# Designing a nanobody against a HigB family toxin

A glutamate stands out on one strand of this site, with hydrophobic side chains nearby and its backbone available for hydrogen bonding. It belongs to our target, a type II toxin-antitoxin system HigB family toxin from Pseudanabaena. All structures and outcomes here are computed predictions, not measurements.

Target sequence: MNIIFSRKLENFYANHPKSKNLLRSWSKRIQNISPKHFVELREFFQQADQVGELTVFNIGSNYRLIAQIDYESQKIIIREVLPHKEYERSKWKKQ

Starting nanobody: EVQLVESGGGVVQPGGSLRLSCVASRIFVRLLLVAWYRQTPGNQRDWLATIIGTGSTYYADSVKGRFTVSRDNAKNTVYLQMNSLRPEDTALYYCRDVIRYYWGQGTLVTVSS

Predicted starting complex, target first:
Amino acid sequence: MNIIFSRKLENFYANHPKSKNLLRSWSKRIQNISPKHFVELREFFQQADQVGELTVFNIGSNYRLIAQIDYESQKIIIREVLPHKEYERSKWKKQ
Amino acid sequence: EVQLVESGGGVVQPGGSLRLSCVASRIFVRLLLVAWYRQTPGNQRDWLATIIGTGSTYYADSVKGRFTVSRDNAKNTVYLQMNSLRPEDTALYYCRDVIRYYWGQGTLVTVSS
Repeated sequence: MNIIFSRKLENFYANHPKSKNLLRSWSKRIQNISPKHFVELREFFQQADQVGELTVFNIGSNYRLIAQIDYESQKIIIREVLPHKEYERSKWKKQ
Repeated sequence: EVQLVESGGGVVQPGGSLRLSCVASRIFVRLLLVAWYRQTPGNQRDWLATIIGTGSTYYADSVKGRFTVSRDNAKNTVYLQMNSLRPEDTALYYCRDVIRYYWGQGTLVTVSS
């Protein structure tokens, strides 16, 4: 599939260096597959979750990637990359 | 742990409006991806709307133009504004943290004359 807004990945791992290899591995895998629908996508990403028009990917144990997938055009639009809740709970306690 | 609490449900007449609230605790709401769902007895939960960290919003076709999701970071709250309500909108409404898989307890909306 063709990745749209791939610069969002680069911006994220510039600030989260431990995610770099995980996101690059995710990108390479996405580019080498052509799933026709979500069920086929889950054959490659068994933990992927569908929430309406959005797909949530696990990026290792510590990160999540939010995408919108157009299966007909084989485009995957990066919407957001986020750290997992456990990391954010530490920030909450400090404030 | 992280908790989500829905409120604002009630009884309204057809054509009426209601605003539901989803209050987050122990995490800043701007760090959540909040999705609204509703459920009728004997059915699965239906997705309605999502707001992501950047503030972008997404809607099911069945509610586009009638429902609006928004976020107030100062109150640590996500809202679902429901307009032009119909009897088929009668359901138990839930907010969900998509990233961390937390659900609220639900708030009941009844649309009847």

Numbering is sequential along each chain rather than by an antibody scheme. Substitutions are always in the binder, and each design modifies the best so far, called the reference.

## 1. L31Y and L33V

In CDR1, L31 rests against target E88, and L33 against target I66 and L82. With both substitutions, the predicted hold tightens greatly, and this becomes the reference.

Y31 spreads across target Y87, E88 and K91, while V33 keeps only I66. Binder R100 gains a hydrogen bond to the target's H84 backbone. Broader helix coverage or a better fit for the smaller valine could explain the gain.

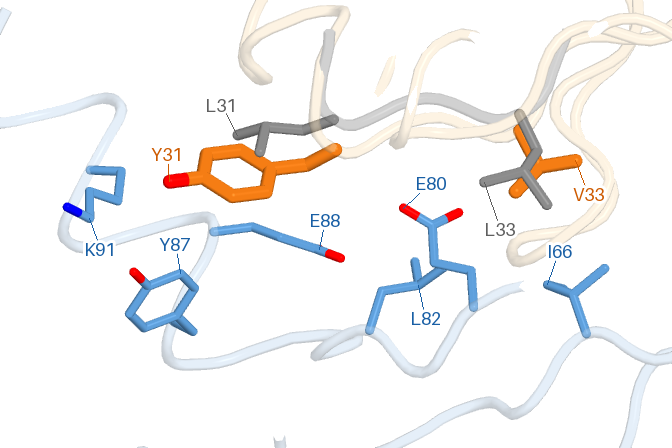
L31Y and L33V near target I66, L82, Y87, E88 and K91, with old side chains gray, new ones orange and target residues blue. Dashes in these pictures mark polar contacts in a single prediction; only those that persist from model to model count as bonds in the text.

## 2. T50S and R100K

CDR2's T50 grazes target V51 and L54. CDR3's R100 lies against target H84, hydrogen-bonds to its backbone and forms a salt bridge with E88. The variant is predicted to perform worse than the reference.

S50 still grazes V51, but K100 only brushes target R64. Charge alone may be insufficient without arginine's reach and hydrogen-bonding head, although T50S could contribute.

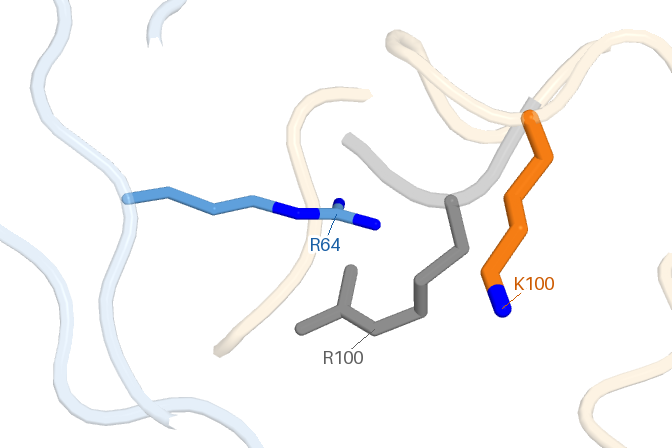
R100K near target R64, with the old binder laid onto the new pose.

## 3. Y31H and Y58T

Y31 covers target Y87, E88 and K91, while CDR2's Y58 lies across target E53, L54 and R79. The computed effect on engagement is a large loss.

H31 retains only Y87, adding a hydrogen bond, and T58 scarcely reaches E53. Reduced coverage at either position could be responsible.

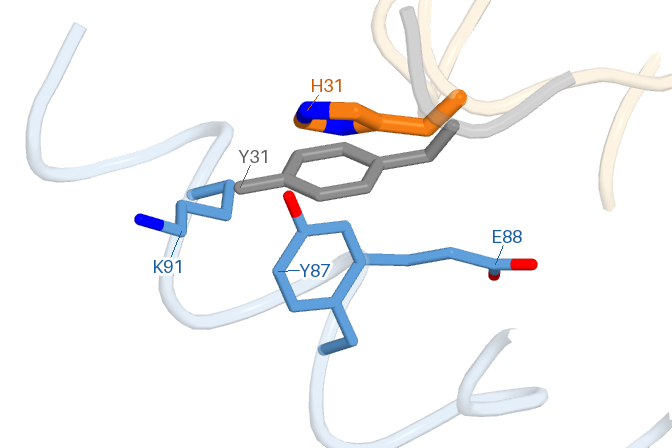
Y31H beside target Y87, E88 and K91.

## 4. G53V and Y101R

CDR2's G53 makes a backbone hydrogen bond to target E80, and CDR3's Y101 skims target Q47 and D49. The modelled hold is stronger, so both substitutions carry forward.

V53 keeps that bond and adds side-chain contact with E80 and L82. R101 pairs with D49 and hydrogen-bonds to N58 and the Q47 backbone, though it approaches the target's like-charged R64. Either the added packing or the polar network could help.

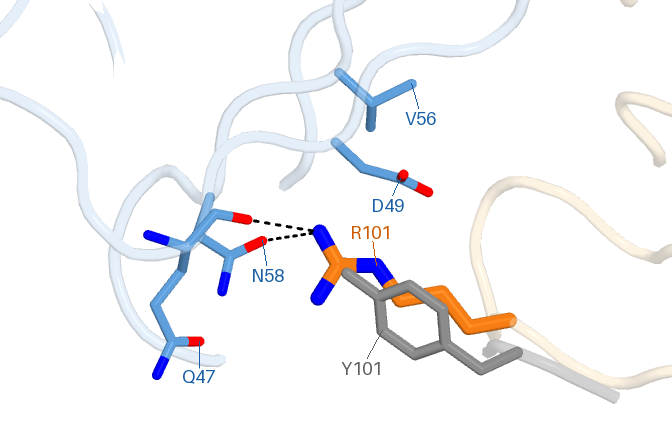
Y101R among target Q47, D49, V56 and N58.

## 5. Y31T and A35V

In this reference Y31 has no persistent contact, and A35, also in CDR1, just reaches target V51. With these substitutions, the predicted grip loosens sharply.

T31 brushes target E88 and V35 presses against V51, while binder I99 loses target I66 and R101 loses target N58. Extra bulk at 35 may displace CDR3, but Y31T cannot be excluded.

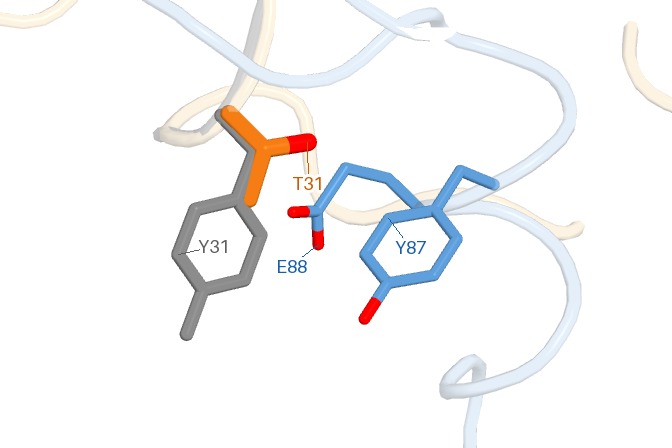
Y31T near target Y87 and E88.

## 6. A35T and R101T

A35 lightly touches target V51, and R101 bonds to target Q47, D49 and N58. This variant performs far worse in the prediction.

T35 remains marginal and T101 disengages. Binder R96 also loses its salt bridge to target D49, and I99 again leaves I66. That repeat suggests a branched side chain at 35 unsettles CDR3.

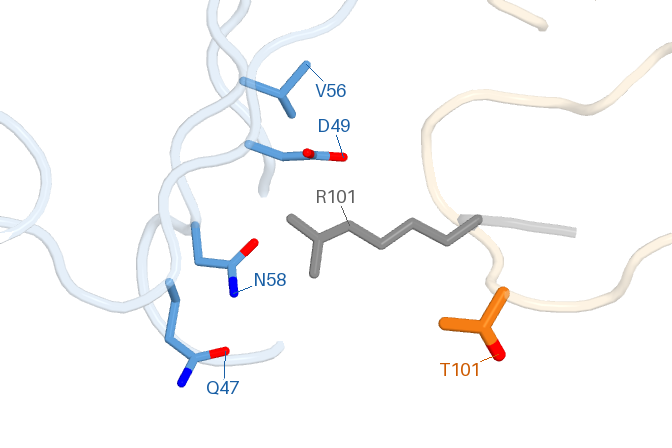
R101T near target Q47, D49, V56 and N58.

## 7. F28P and R101I

CDR1's F28 leans on target W92, while R101 holds its polar network around target D49. The computed engagement is comparable to the reference, which stays.

Neither new residue makes a lasting contact. The original interactions therefore look dispensable, shifting suspicion in design 6 toward A35T.

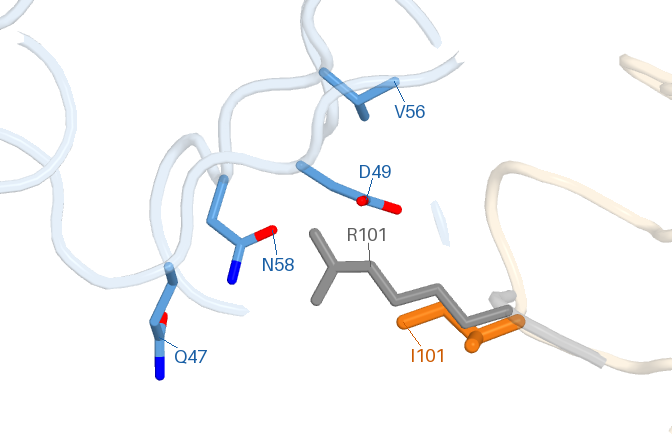
R101I near target Q47, D49, V56 and N58.

## 8. F28D and R101A

The same residues change, F28 against target W92 and R101 against target Q47, D49 and N58. The predicted hold is essentially unchanged, and the reference stays.

Both replacements disengage. Perhaps R101's bonds are offset by its proximity to target R64. G53V now seems the likelier contributor in design 4.

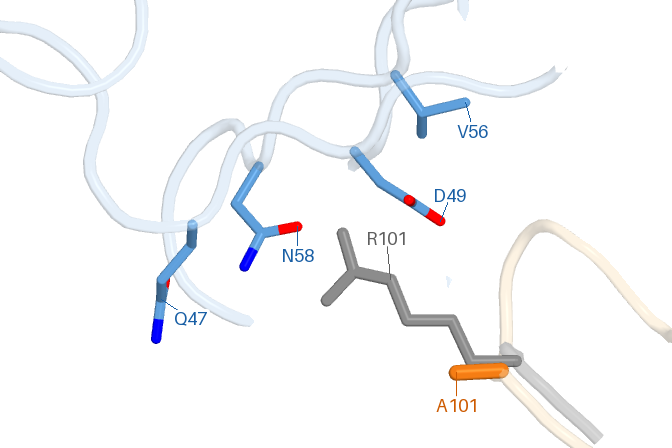
R101A near target Q47, D49, V56 and N58.

## 9. I52L and T54S

Both CDR2 residues touch target E80, T54 also through a backbone hydrogen bond. With this pair, the predicted hold tightens, giving a new reference.

L52 reaches target I66 as well as E80. S54 keeps the backbone bond and adds a side-chain hydrogen bond to E80, and binder Y58 hydrogen-bonds to target R79. Leucine's shape and serine's small hydroxyl side chain plausibly fit this strand more closely.

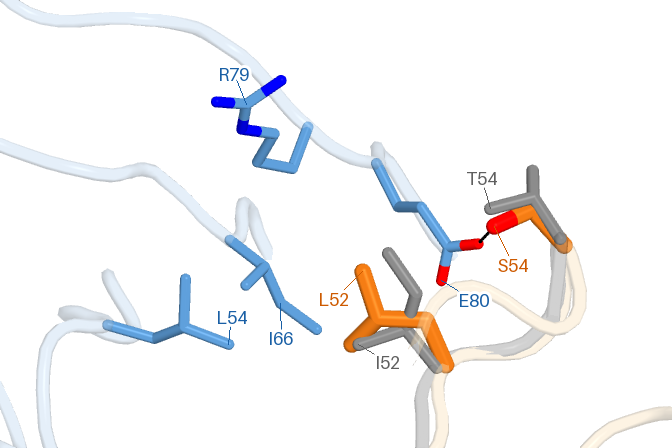
I52L and T54S beside target L54, I66, R79 and E80.

## 10. I27S and I99F

CDR1's I27 skims target E88 and W92, while CDR3's I99 nestles among target R64, I66, L82 and H84. The variant is predicted to fall behind the reference.

S27 disengages, and F99 trades H84 for V56. Binder R100 and R101 lose their hydrogen bonds to H84, Q47 and N58, suggesting that the ring shifts CDR3. A new salt bridge from binder D97 to target K85 apparently cannot compensate.

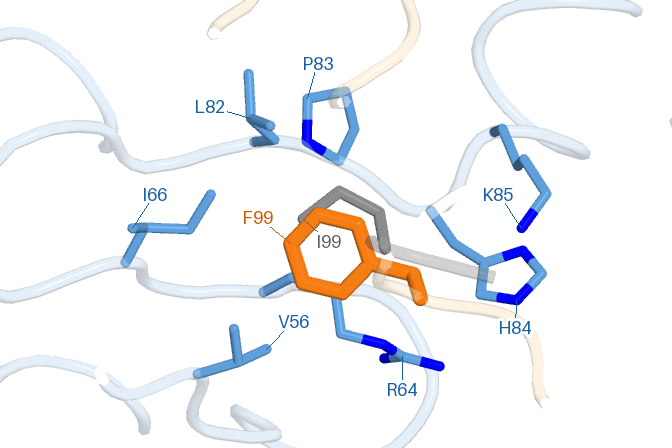
I99F among target V56, R64, I66, L82 and H84.

## 11. S54R and R100T

S54 bonds to target E80 through backbone and side chain, and R100 engages target H84 and E88. Computed engagement is reduced.

R54 keeps only the backbone bond, forming no salt bridge with E80, and T100 settles against target K85. Either loss could matter, and the second echoes design 2.

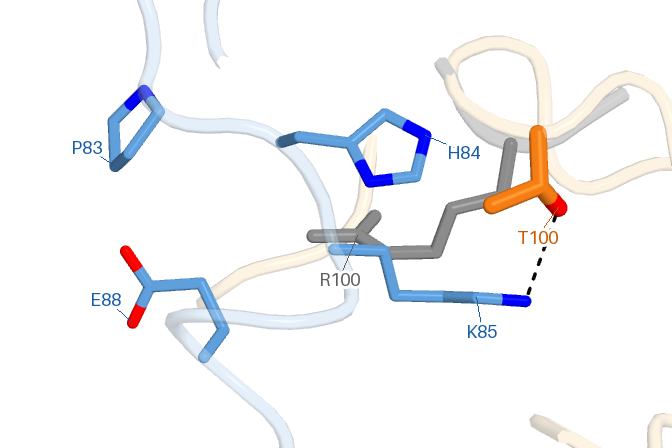
R100T near target P83, H84, K85 and E88.

## 12. Y58F and R101D

Y58 covers target E53 and L54 and hydrogen-bonds to R79. R101 bonds to target Q47 and N58. The modelled hold is about the same, so the reference stands.

F58 preserves the ring contacts without the hydrogen bond, and D101 disengages. The hydroxyl looks optional, and position 101 tolerates even charge reversal.

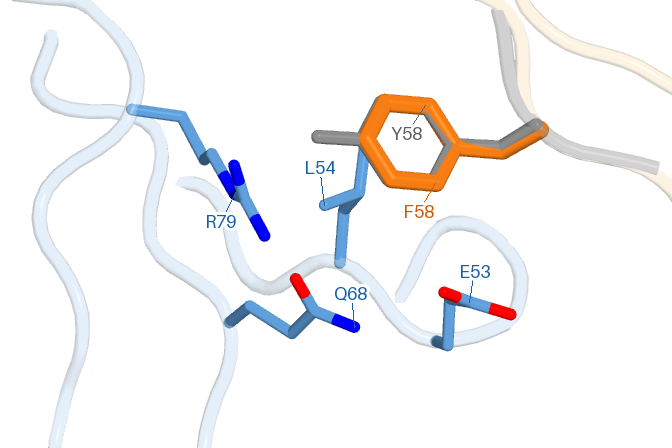
Y58F beside target E53, L54, Q68 and R79.

## 13. F28D and Y58F

Here F28 touches target K91, W92 and Q95, while Y58 engages target E53, L54 and R79. Predicted binding holds steady, and neither substitution is kept.

D28 loses the helix, while F58 lies against the same partners as tyrosine. Despite its aromatic contact, F28 appears to contribute little.

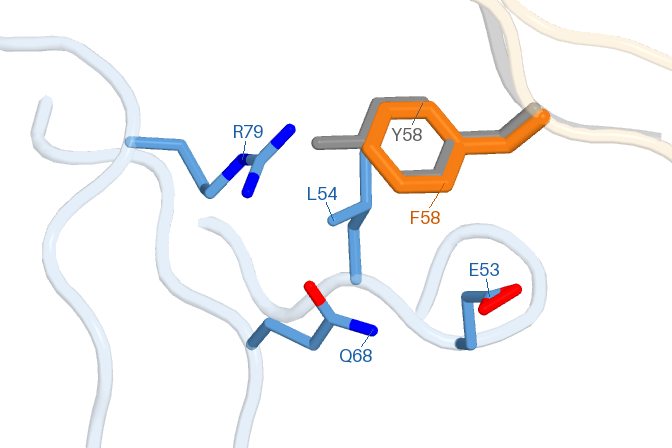
Y58F against target E53, L54 and R79.

## 14. T50K and L52S

T50 grazes target V51 and L54, and L52 sits against target I66 and E80. The variant performs far worse computationally.

No reliable binding arrangement emerges, so contacts cannot explain the result. Placing a charge near hydrophobic residues and removing leucine's packing are both plausible causes.

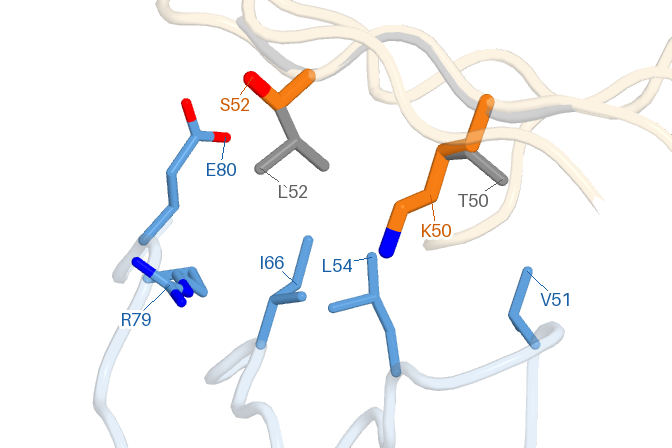
L52S and T50K near target V51, L54, I66 and E80, with the variant laid onto the earlier design's pose.

## 15. Y31L and Y58F

Y31 now touches only target K91, and Y58 engages target E53, L54 and R79. Predicted engagement matches the reference, which is retained.

L31 makes no lasting contact, while F58 preserves the ring packing. Since restoring leucine is tolerated, L33V may have mattered more in design 1, though the surrounding binder has since changed.

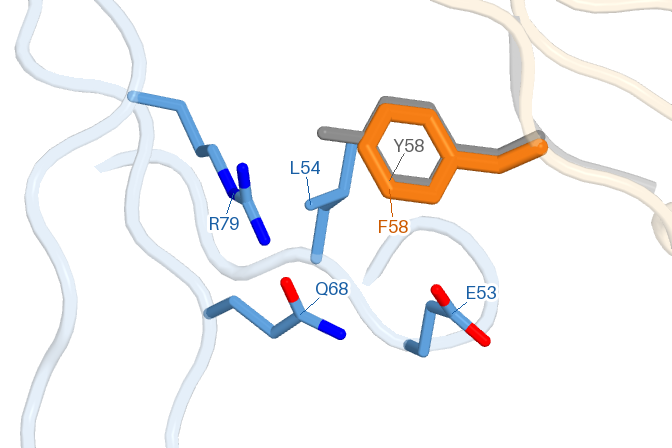
Y58F alongside target E53, L54, Q68 and R79.

## 16. L52W and V53S

L52 contacts target I66 and E80, while V53 bonds to E80 through its backbone and touches L82. The predicted hold is much weaker.

The complex cannot be placed with confidence, leaving the cause uncertain. Tryptophan may be too large here, and serine gives up hydrophobic surface.

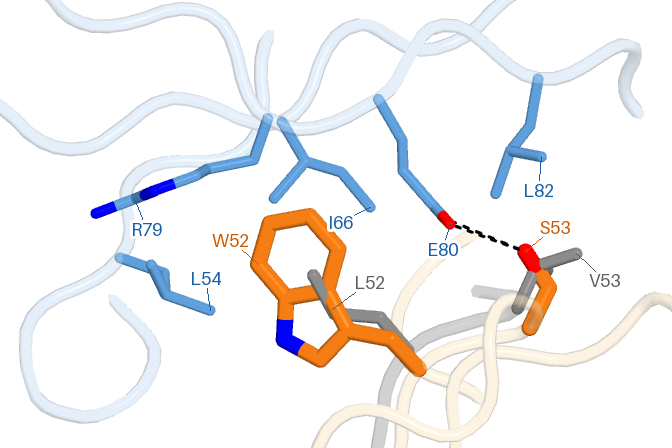
L52W and V53S near target I66, R79, E80 and L82.

## 17. L52E and R96H

L52 rests against target I66 and E80, and CDR3's R96 forms a salt bridge with target D49. With these substitutions, the modelled grip loosens greatly.

E52 pairs with target R79 but leaves I66 and sits close to the like-charged E80, which loses its side-chain bond with binder S54. H96 disengages, although binder R101 picks up D49. Both repulsion at 52 and the loss of R96 may contribute.

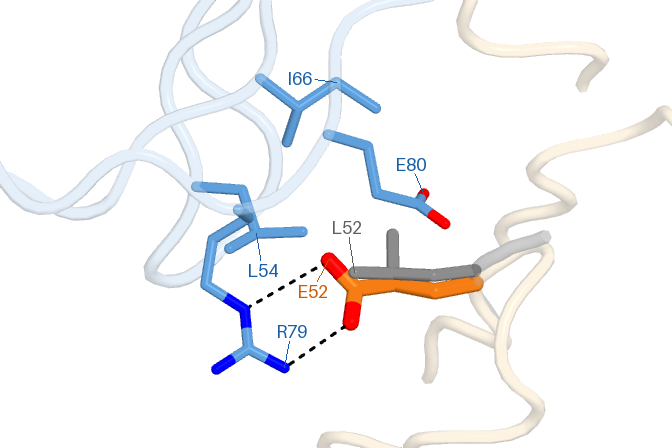
L52E among target L54, I66, R79 and E80.

## 18. V53R and V98Y

V53 engages target E80 and L82, and CDR3's V98 touches target V51. The variant is predicted to perform far worse.

R53 preserves valine's contacts, and Y98 additionally reaches target V56. However, binder I99 loses target R64 and I66, and R100 loses its H84 backbone bond. Tyrosine's bulk may push CDR3 out of position, though V53R is not cleared.

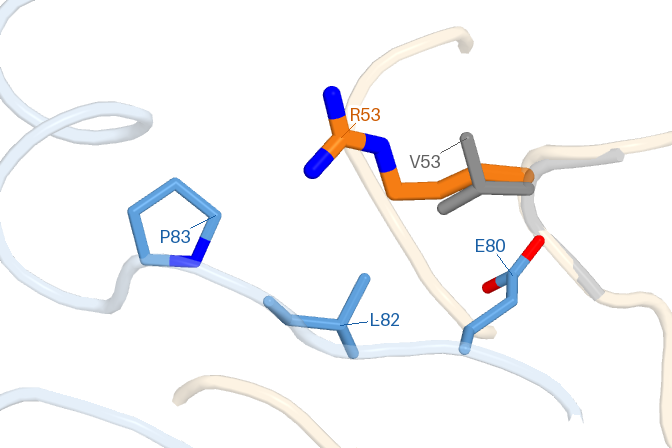
V53R near target E80, L82 and P83.

## 19. Y31W and Y58D

Y31 touches target K91, and Y58 spans target E53, L54 and R79. Computed engagement drops.

W31 contacts target Y87 instead. D58 forms a salt bridge with R79 but abandons E53 and L54. Alongside the threonine and phenylalanine variants, this suggests that ring coverage matters more than polar bonding at 58.

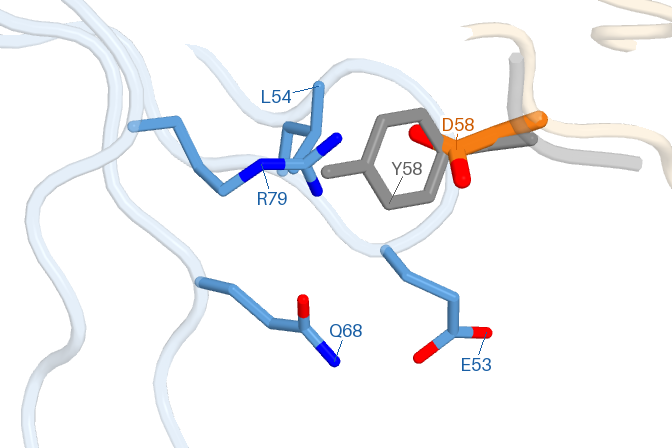
Y58D near target E53, L54, Q68 and R79.

## What this target wants

The best is design 9, predicted to bind far better than the start, with a confidently modelled interface. It carries L31Y, L33V, I52L, G53V, T54S and Y101R.

Final sequence: EVQLVESGGGVVQPGGSLRLSCVASRIFVRYLVVAWYRQTPGNQRDWLATILVSGSTYYADSVKGRFTVSRDNAKNTVYLQMNSLRPEDTALYYCRDVIRRYWGQGTLVTVSS

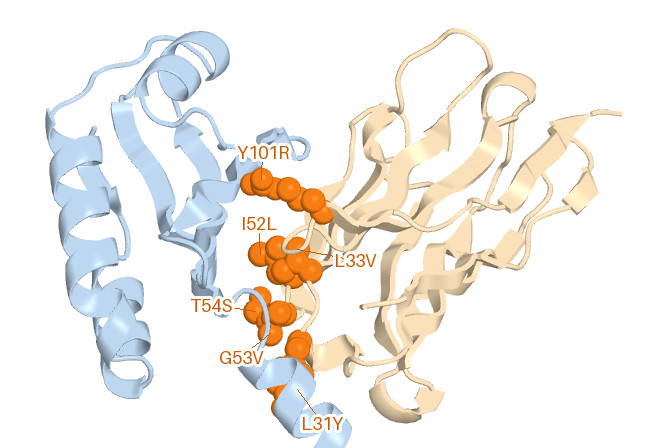
The final complex, with the target pale blue, the binder pale orange and side chains differing from the start as orange spheres.

Because substitutions came in pairs, individual preferences remain inferences. The predictions favor a CDR2 fitted closely around target E80, with leucine at 52 reaching I66, valine at 53 against L82, and serine at 54 supplementing the backbone hydrogen bonds. They also favor an aromatic ring at 58 over target E53 and L54.

Elsewhere, the favored residues are compact and aliphatic: V33 and I99 against target I66, and V98 against target V51. Arginines at 96 and 100 suit target D49 and H84/E88, respectively. Positions 28 and 101 are permissive, while 31 accepts tyrosine or leucine.

The predictions argue against enlarging A35, putting aromatic bulk at 98 or 99, placing lysine at 50, or making 52 polar, acidic or oversized. On this surface, a new salt bridge appears to be a poor trade for well-fitted packing.